# Mutations in a helical minibinder against an OsmC family protein

An arginine projected from a helix of the target, a bacterial OsmC family protein, offering a partner a positive charge, hydrogen-bond donors and a flat guanidinium face. The site also held other basic residues, asparagines, and a nonpolar patch of methionine, leucine and tyrosine. The binder was an 83-residue minibinder. All structures were generated by a model, and all effects on binding were predicted from them, not measured.

Target sequence: MSDTAQKMHFHVQAQRVDAHGSLAHCKEAKLELDTDLAGRKDAFNPAELLLAAVSACMLKGIERVTPMLNFELRSVEIHLHGIRQDVPPKMESINYEIIVDTDEPDRKLELLHNNVRKYGTVFNTVAPGTILQGTIKRKH

Starting binder sequence: LQKRLDEIQDKGIISEEDADAMANLFVDFAYLFQGHGGKSPPFRRAADAAEAGLEALVAKYGSPDLRELLAAFRRFRRRFSRQ

Predicted complex (target, then binder):
Amino acid sequence: MSDTAQKMHFHVQAQRVDAHGSLAHCKEAKLELDTDLAGRKDAFNPAELLLAAVSACMLKGIERVTPMLNFELRSVEIHLHGIRQDVPPKMESINYEIIVDTDEPDRKLELLHNNVRKYGTVFNTVAPGTILQGTIKRKH
Amino acid sequence: LQKRLDEIQDKGIISEEDADAMANLFVDFAYLFQGHGGKSPPFRRAADAAEAGLEALVAKYGSPDLRELLAAFRRFRRRFSRQ
Repeated sequence: MSDTAQKMHFHVQAQRVDAHGSLAHCKEAKLELDTDLAGRKDAFNPAELLLAAVSACMLKGIERVTPMLNFELRSVEIHLHGIRQDVPPKMESINYEIIVDTDEPDRKLELLHNNVRKYGTVFNTVAPGTILQGTIKRKH
Repeated sequence: LQKRLDEIQDKGIISEEDADAMANLFVDFAYLFQGHGGKSPPFRRAADAAEAGLEALVAKYGSPDLRELLAAFRRFRRRFSRQ
């Protein structure tokens, strides 16, 4: 029996632009990084980039899982709130709220939520290092 | 397959708990099918678990609808079990 499957590989390159910012490159995409020690309002800092990665993971998981569950989805948005601790410096917690517009029953919302958590690469990568928790709700 | 399971549950034939457990097995199967195309040991294990889950539902409830769903799943597996 042979295993010919290959693991997925991801590559990102980043360089300092100046004291106020840096630039990351991945594939044909570019992303401005807030590496300004004073902070800036027009770019994501490292903590905000982590939250963005968690949100992208869940949104992509929702795209994958909804057809598997025969889940009719009109729209979705995700709100994240991270709290940092000083000692040691890390994200103490990440709380999320998934808001879906759908006619599916509440139990299918819970099915969606559980399976998105189960199969999220980024979600499962960060969970051991932080209190990662949240809810799924119906949009009004 | 999931659509047919939803229909069976809507008829009141099986409990919500059993329907949810089976839905999770179908997601596991579908996830690994998308990733491996039906050729890997993890996919085979997920397919076996889904088939066993359907067999347990047939044994518990005895419904013709469930027997038909199990038969459909077995036909799907035969089409994709060849190397």

In the starting complex, the binder's first helix placed Q2 against target L69 and N70, D6 against N70 and K108, and Q9 against R107. Its second helix supplied D20 and D28, paired with target R107 and K118, and N24, hydrogen-bonded to N115. Binder V27, A30 and Y31 covered the target surface around M68 and Y119. Each design was made from, and compared with, the best one so far, called the baseline.

## Q34→H

Mutant Q34→H was predicted to preserve target binding. The glutamine, on the binder's second helix, had only grazed target R64 and M68, and histidine grazed M68 alone. One marginal contact seemed as useful as another, and Q34 was retained.

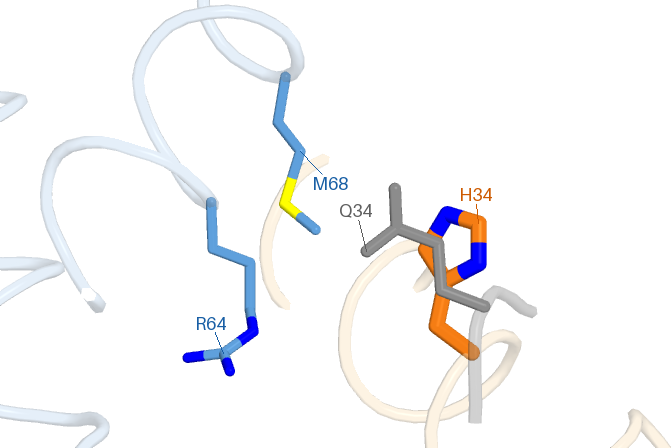
Q34→H beside target R64 and M68, with the old side chain in gray, the new one in orange and target residues in blue. The close-ups each come from a single predicted structure, whose polar contacts are dashed; the text counts only contacts that most of the models share.

## Q9→Y

Predicted binding after Q9→Y was better than that of the baseline. On the first helix, a hydrogen bond to target R107 gave way to packing against the same arginine. Aromatic rings associate favorably with guanidinium groups, which may explain the gain. The mutation was carried forward.

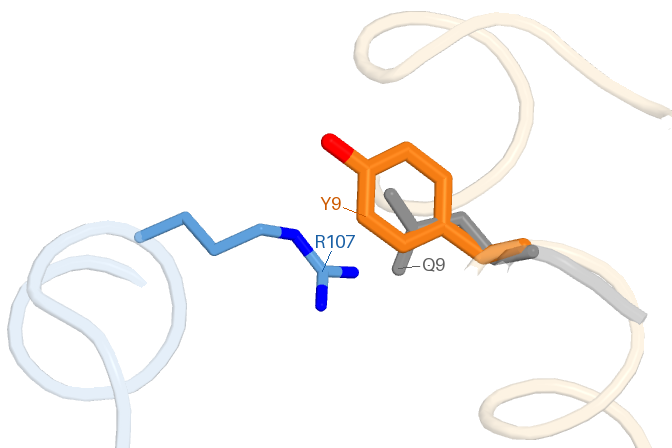
Q9→Y beside target R107.

## G35→M

Per the model, G35→M probably boosted affinity for the target. Glycine had made no lasting contact, whereas methionine brushed target R64; elsewhere, binder D6 lost its hydrogen bond to target N70. These contacts hardly explained the gain, although replacing a flexible glycine may have steadied the second helix. M35 joined Y9 in the baseline.

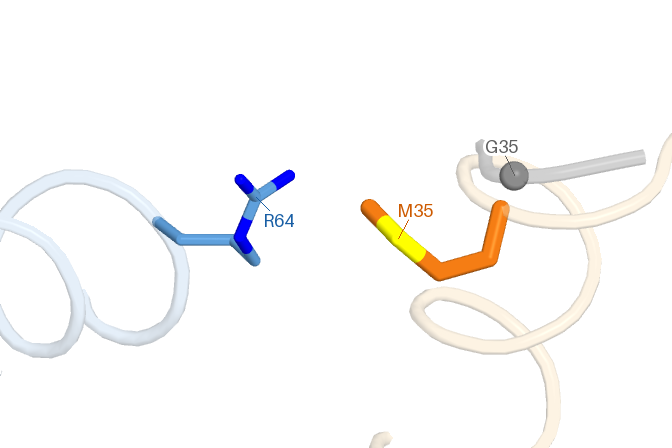
G35→M near target R64.

## A23→M

Mutant A23→M showed diminished target binding in the model. Alanine, on the second helix, had rested against target L111, while methionine reached L69 instead. Binder Q2 exchanged its contact with target N70 for a hydrogen bond to the M68 backbone, among other shifts. The longer side chain seemingly could not fit without disturbing its neighbors, and alanine was kept.

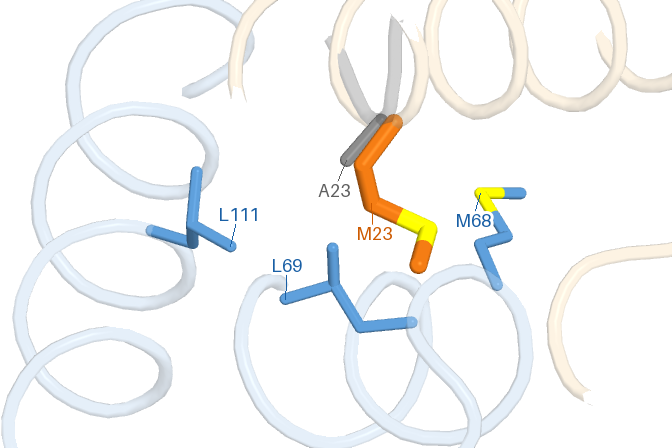
A23→M among target M68, L69 and L111.

## Y9→F

Computed binding after Y9→F was on par with that of the baseline. Phenylalanine lay against target R107 as tyrosine had. Since the two differ only by a hydroxyl group, the benefit at this position probably came from the ring. Tyrosine stayed.

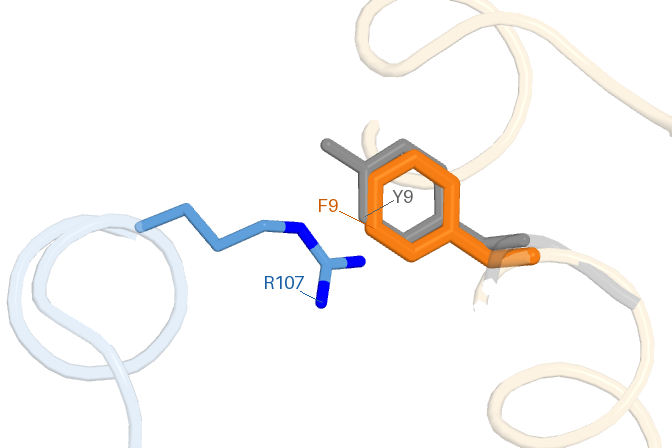
Y9→F next to target R107.

## Q2→L

According to the model, Q2→L probably lowered affinity sharply. Near the start of the first helix, glutamine had touched both L69 and N70 of the target, but leucine kept only L69. Binder V27 also parted from target Y119, while Q34 settled against target R64. A polar amide may be the better match where the nonpolar patch meets a loop asparagine, and Q2 remained.

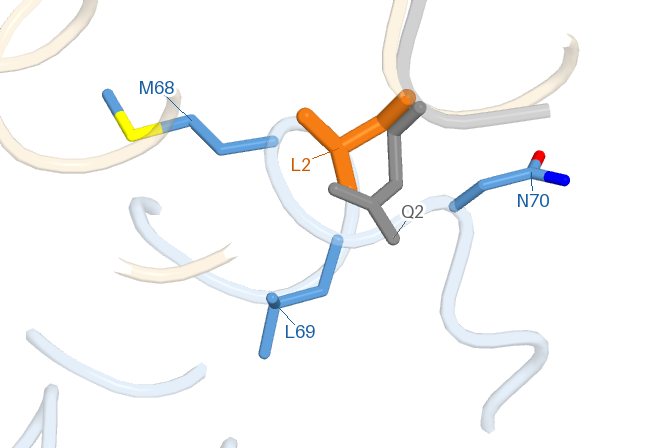
Q2→L with target M68, L69 and N70.

## N24→D

For mutant N24→D, predicted target binding was diminished. Both side chains hydrogen-bonded from the second helix to target N115, so the contacts did not account for the loss. Possibly the charged carboxylate was costlier to remove from water, or was repelled by the binder's own D20 and D28. The baseline kept asparagine.

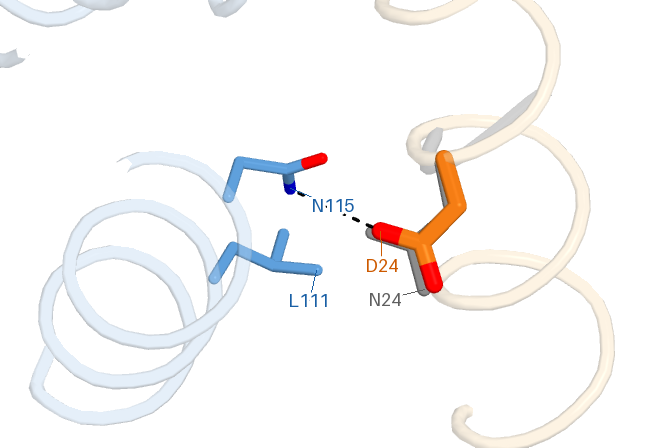
N24→D near target L111 and N115.

## L66→I

Binding after L66→I was expected to match that of the baseline. Neither isomer, on the binder's fourth helix, made sustained contact with the target. The altered branching appeared to be tolerated, but the mutation was not adopted.

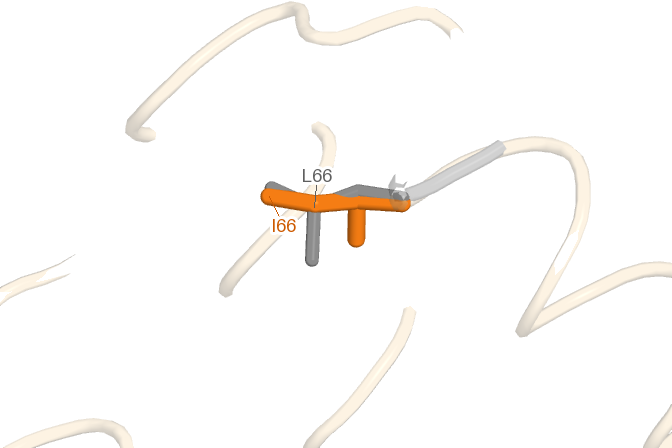
L66→I, with no target residue close enough to be drawn.

## D20→F

Per the model, D20→F probably caused a large fall in affinity. Aspartate had formed a salt bridge with target R107 while leaning on L111. Phenylalanine kept L111 and reached target E110, but the bridge disappeared, as did the contact of binder E16 with R107. Added nonpolar surface was apparently a poor substitute for the charge pair, and D20 was retained.

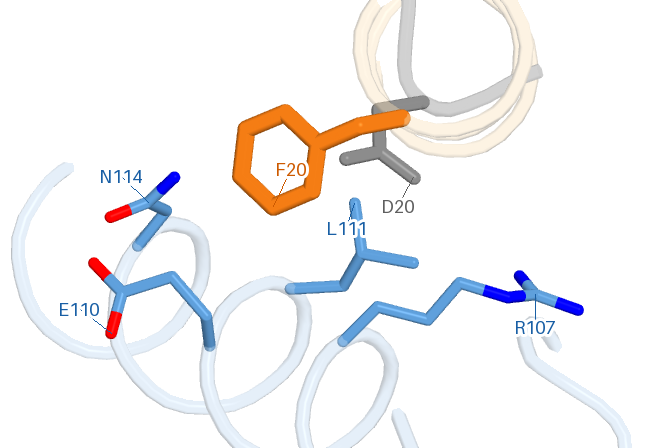
D20→F among target R107, E110, L111 and N114.

## V27→Q

Mutant V27→Q had greatly diminished binding in the prediction. Valine, on the second helix, had nestled among target M68, L69, N115 and Y119. Glutamine gave up M68 and Y119, reached V65 and hydrogen-bonded to N115, which lost its bond to binder N24. The design seemed to sacrifice nonpolar packing merely to exchange one hydrogen bond for another, and it was set aside.

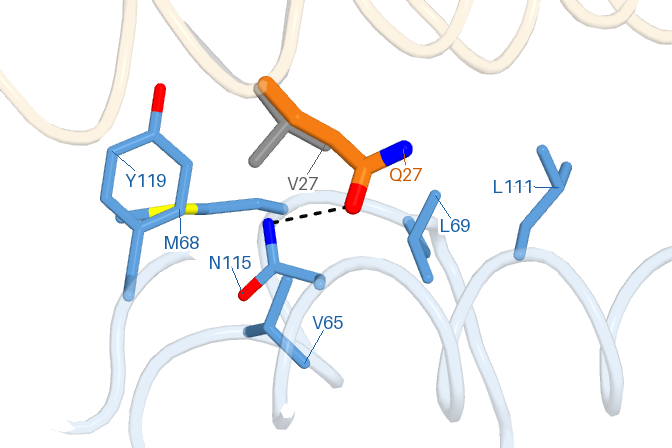
V27→Q among target V65, M68, L69, N115 and Y119.

## V27→L

Modelled binding after V27→L was far worse than that of the baseline. Leucine still met target M68, L69 and N115, though not Y119. Hydrogen bonds from binder N24 to target N115 and from binder Q34 to target R64 were lost. Hydrophobicity alone thus seemed insufficient: like glutamine, leucine was probably too long for the space. Valine stayed.

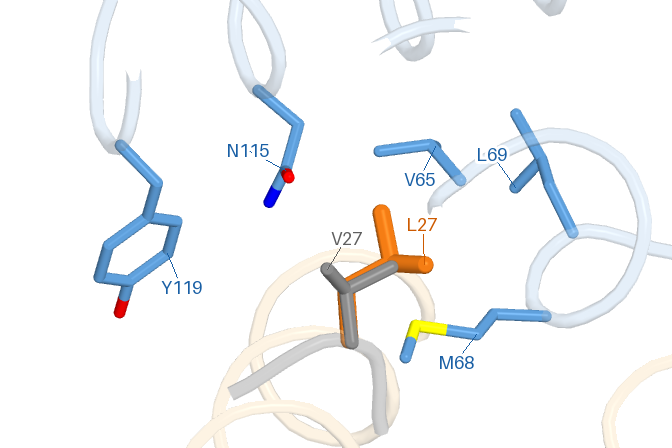
V27→L with target V65, M68, L69, N115 and Y119.

## L25→A

By the model's estimate, L25→A probably did not alter affinity. Although it belonged to the second helix, position 25 had no persistent target contact with either side chain, which may be why shortening it mattered little. The baseline was unchanged.

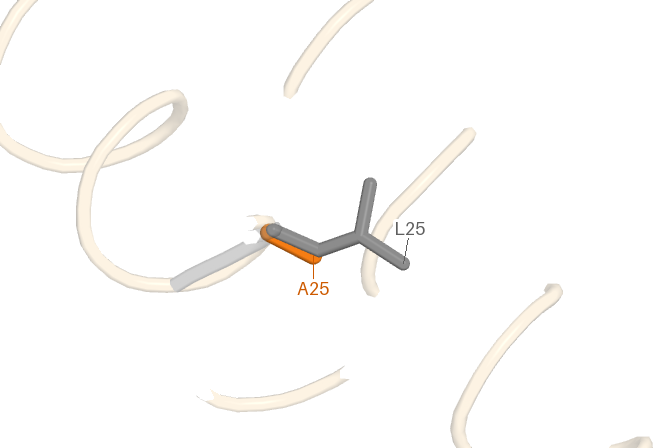
L25→A, with no target residue near enough to appear.

## D6→F

Mutant D6→F was computed to have diminished target binding. The first helix lost its salt bridge to target K108, and the ring spread over R107, K108 and L111 instead. Binder Q2 also moved from target N70 to the backbone of M68. Broader packing apparently did not repay the loss of charge complementarity, so aspartate was kept.

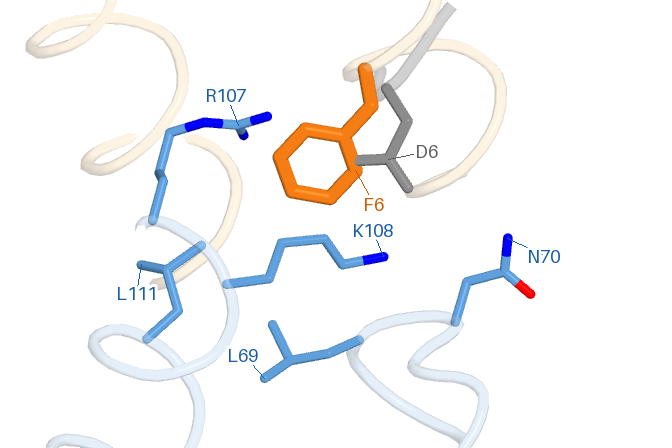
D6→F near target R107, K108 and L111.

## D28→V

Predicted binding after D28→V fell far below that of the baseline. From the second helix, aspartate had made both a salt bridge to target K118 and a hydrogen bond to Y119. Valine could form neither and only skimmed those residues, a likely reason for so large a loss. D28 remained.

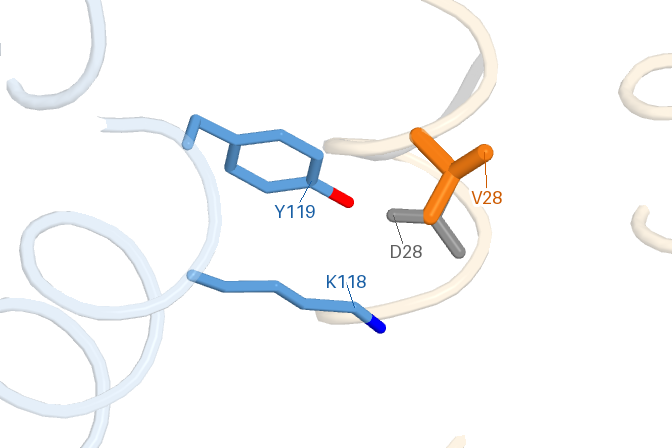
D28→V beside target K118 and Y119.

## M22→L

Per the model, M22→L probably lowered affinity severely, and the variant could not be placed reliably on the target. Methionine had made no regular target contact, so the interface offered no explanation. It may have supported the second helix from within the binder, and it was retained.

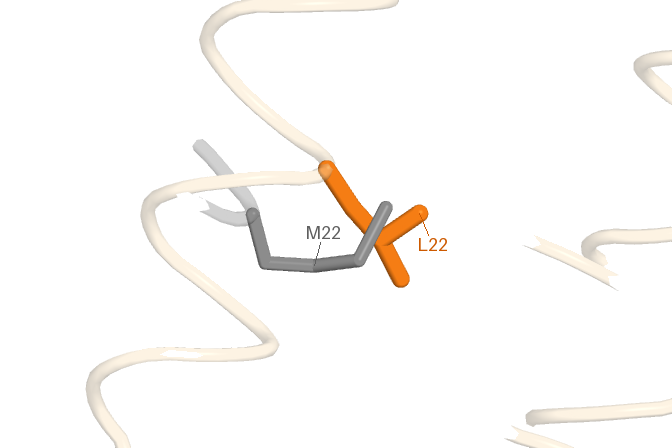
M22→L, with no target residue within drawing range.

## D20→W

For mutant D20→W, expected binding was greatly diminished. No dependable bound arrangement emerged, leaving the tryptophan's contacts unknown. Like phenylalanine, it could not reproduce the salt bridge to target R107, although neither design separated the cost of lost charge from that of added bulk. Aspartate again stayed.

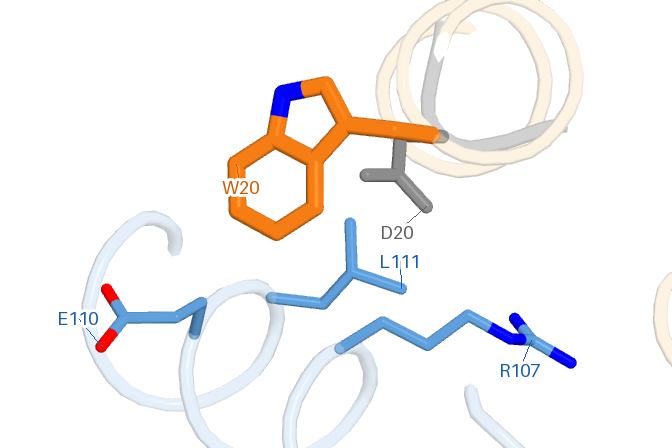
D20→W with target R107, E110 and L111.

## D6→L

Computed binding after D6→L was much worse than that of the baseline. The salt bridge to target K108 was replaced by glancing contacts with R107 and K108. Both nonpolar replacements had therefore done worse than aspartate, and phenylalanine's fuller packing perhaps explained its smaller penalty. D6 was kept.

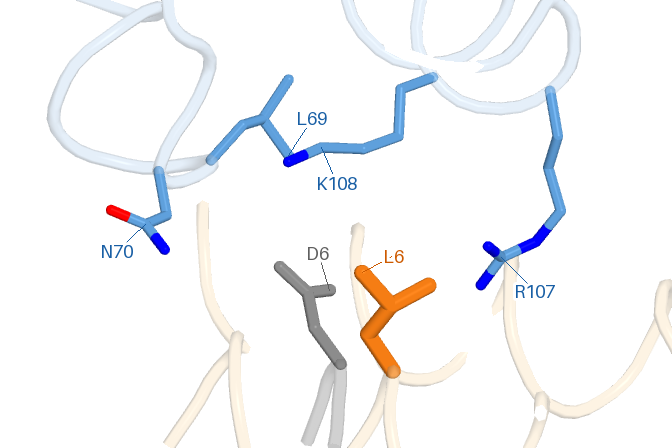
D6→L near target L69, N70, R107 and K108.

## F80→R

According to the model, F80→R probably raised affinity for the target. Neither residue engaged the target steadily from the fourth helix, so direct contacts did not explain the result. An effect on the binder's own fold or surface was possible. The mutation entered the baseline.

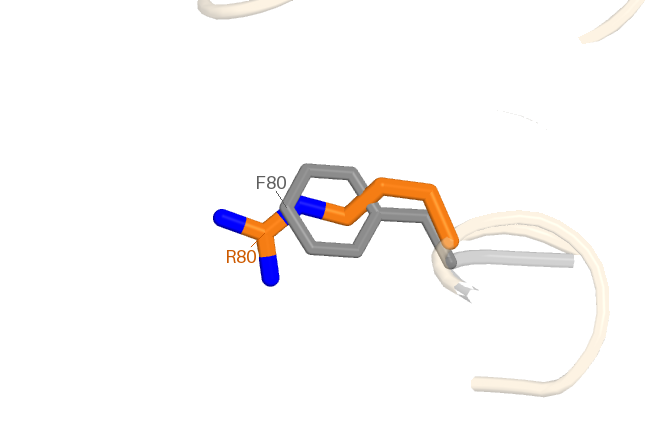
F80→R, with no target residue close enough to be shown.

## Y9→E

Mutant Y9→E was predicted to have greatly diminished binding, and the model found no convincing placement for it. The ring that had lain against target R107 was gone. Glutamate might in principle pair with an arginine, but this position seemed to favor an aromatic face over an opposite charge. Y9 was retained.

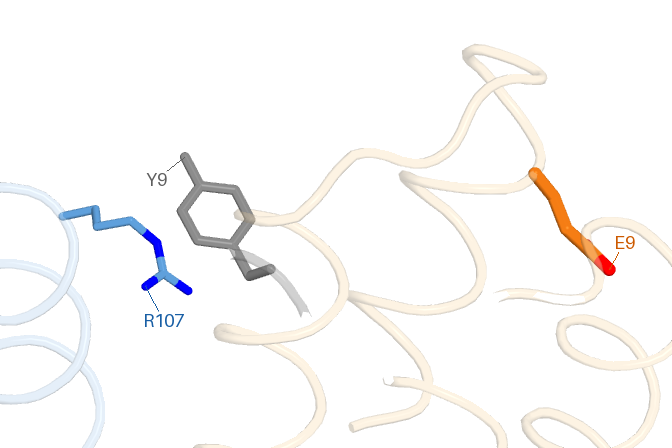
Y9→E laid onto the earlier design's pose, beside target R107.

## What the predictions favored

The best design was Q9→Y/G35→M/F80→R. Its predicted binding was far better than that of the start, and its interface was modelled with confidence.

Final binder sequence: LQKRLDEIYDKGIISEEDADAMANLFVDFAYLFQMHGGKSPPFRRAADAAEAGLEALVAKYGSPDLRELLAAFRRFRRRRSRQ

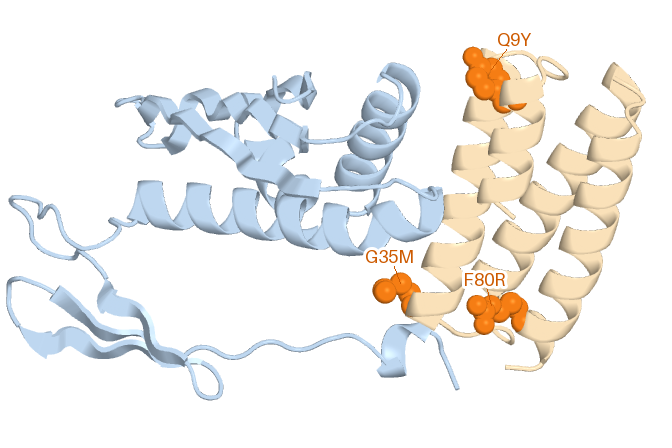
The whole final complex, with the target in pale blue, the binder in pale orange and side chains that differ from the start as orange spheres.

The predictions favored a compact nonpolar center flanked by specific polar partners. Binder V27 sat against target M68 and L69, with A23 on target L111; longer side chains at either position were disfavored. Binder A30 and Y31 extended this patch but were never varied. Around it, the target's basic residues were best met by aspartates: binder D6 for K108, D20 for R107 and D28 for K118, the last also bonding to Y119. Neutral amides were preferred at binder positions 2 and 24, facing target N70 and N115, and an aromatic ring at position 9, facing R107.

The changes to avoid, by these predictions, were trading salt bridges for hydrophobic bulk, enlarging the central side chains, and placing acids at binder positions 9 or 24. Residues with little or no target contact also mattered: the model favored binder M22, M35 and R80, for reasons the interface alone did not reveal.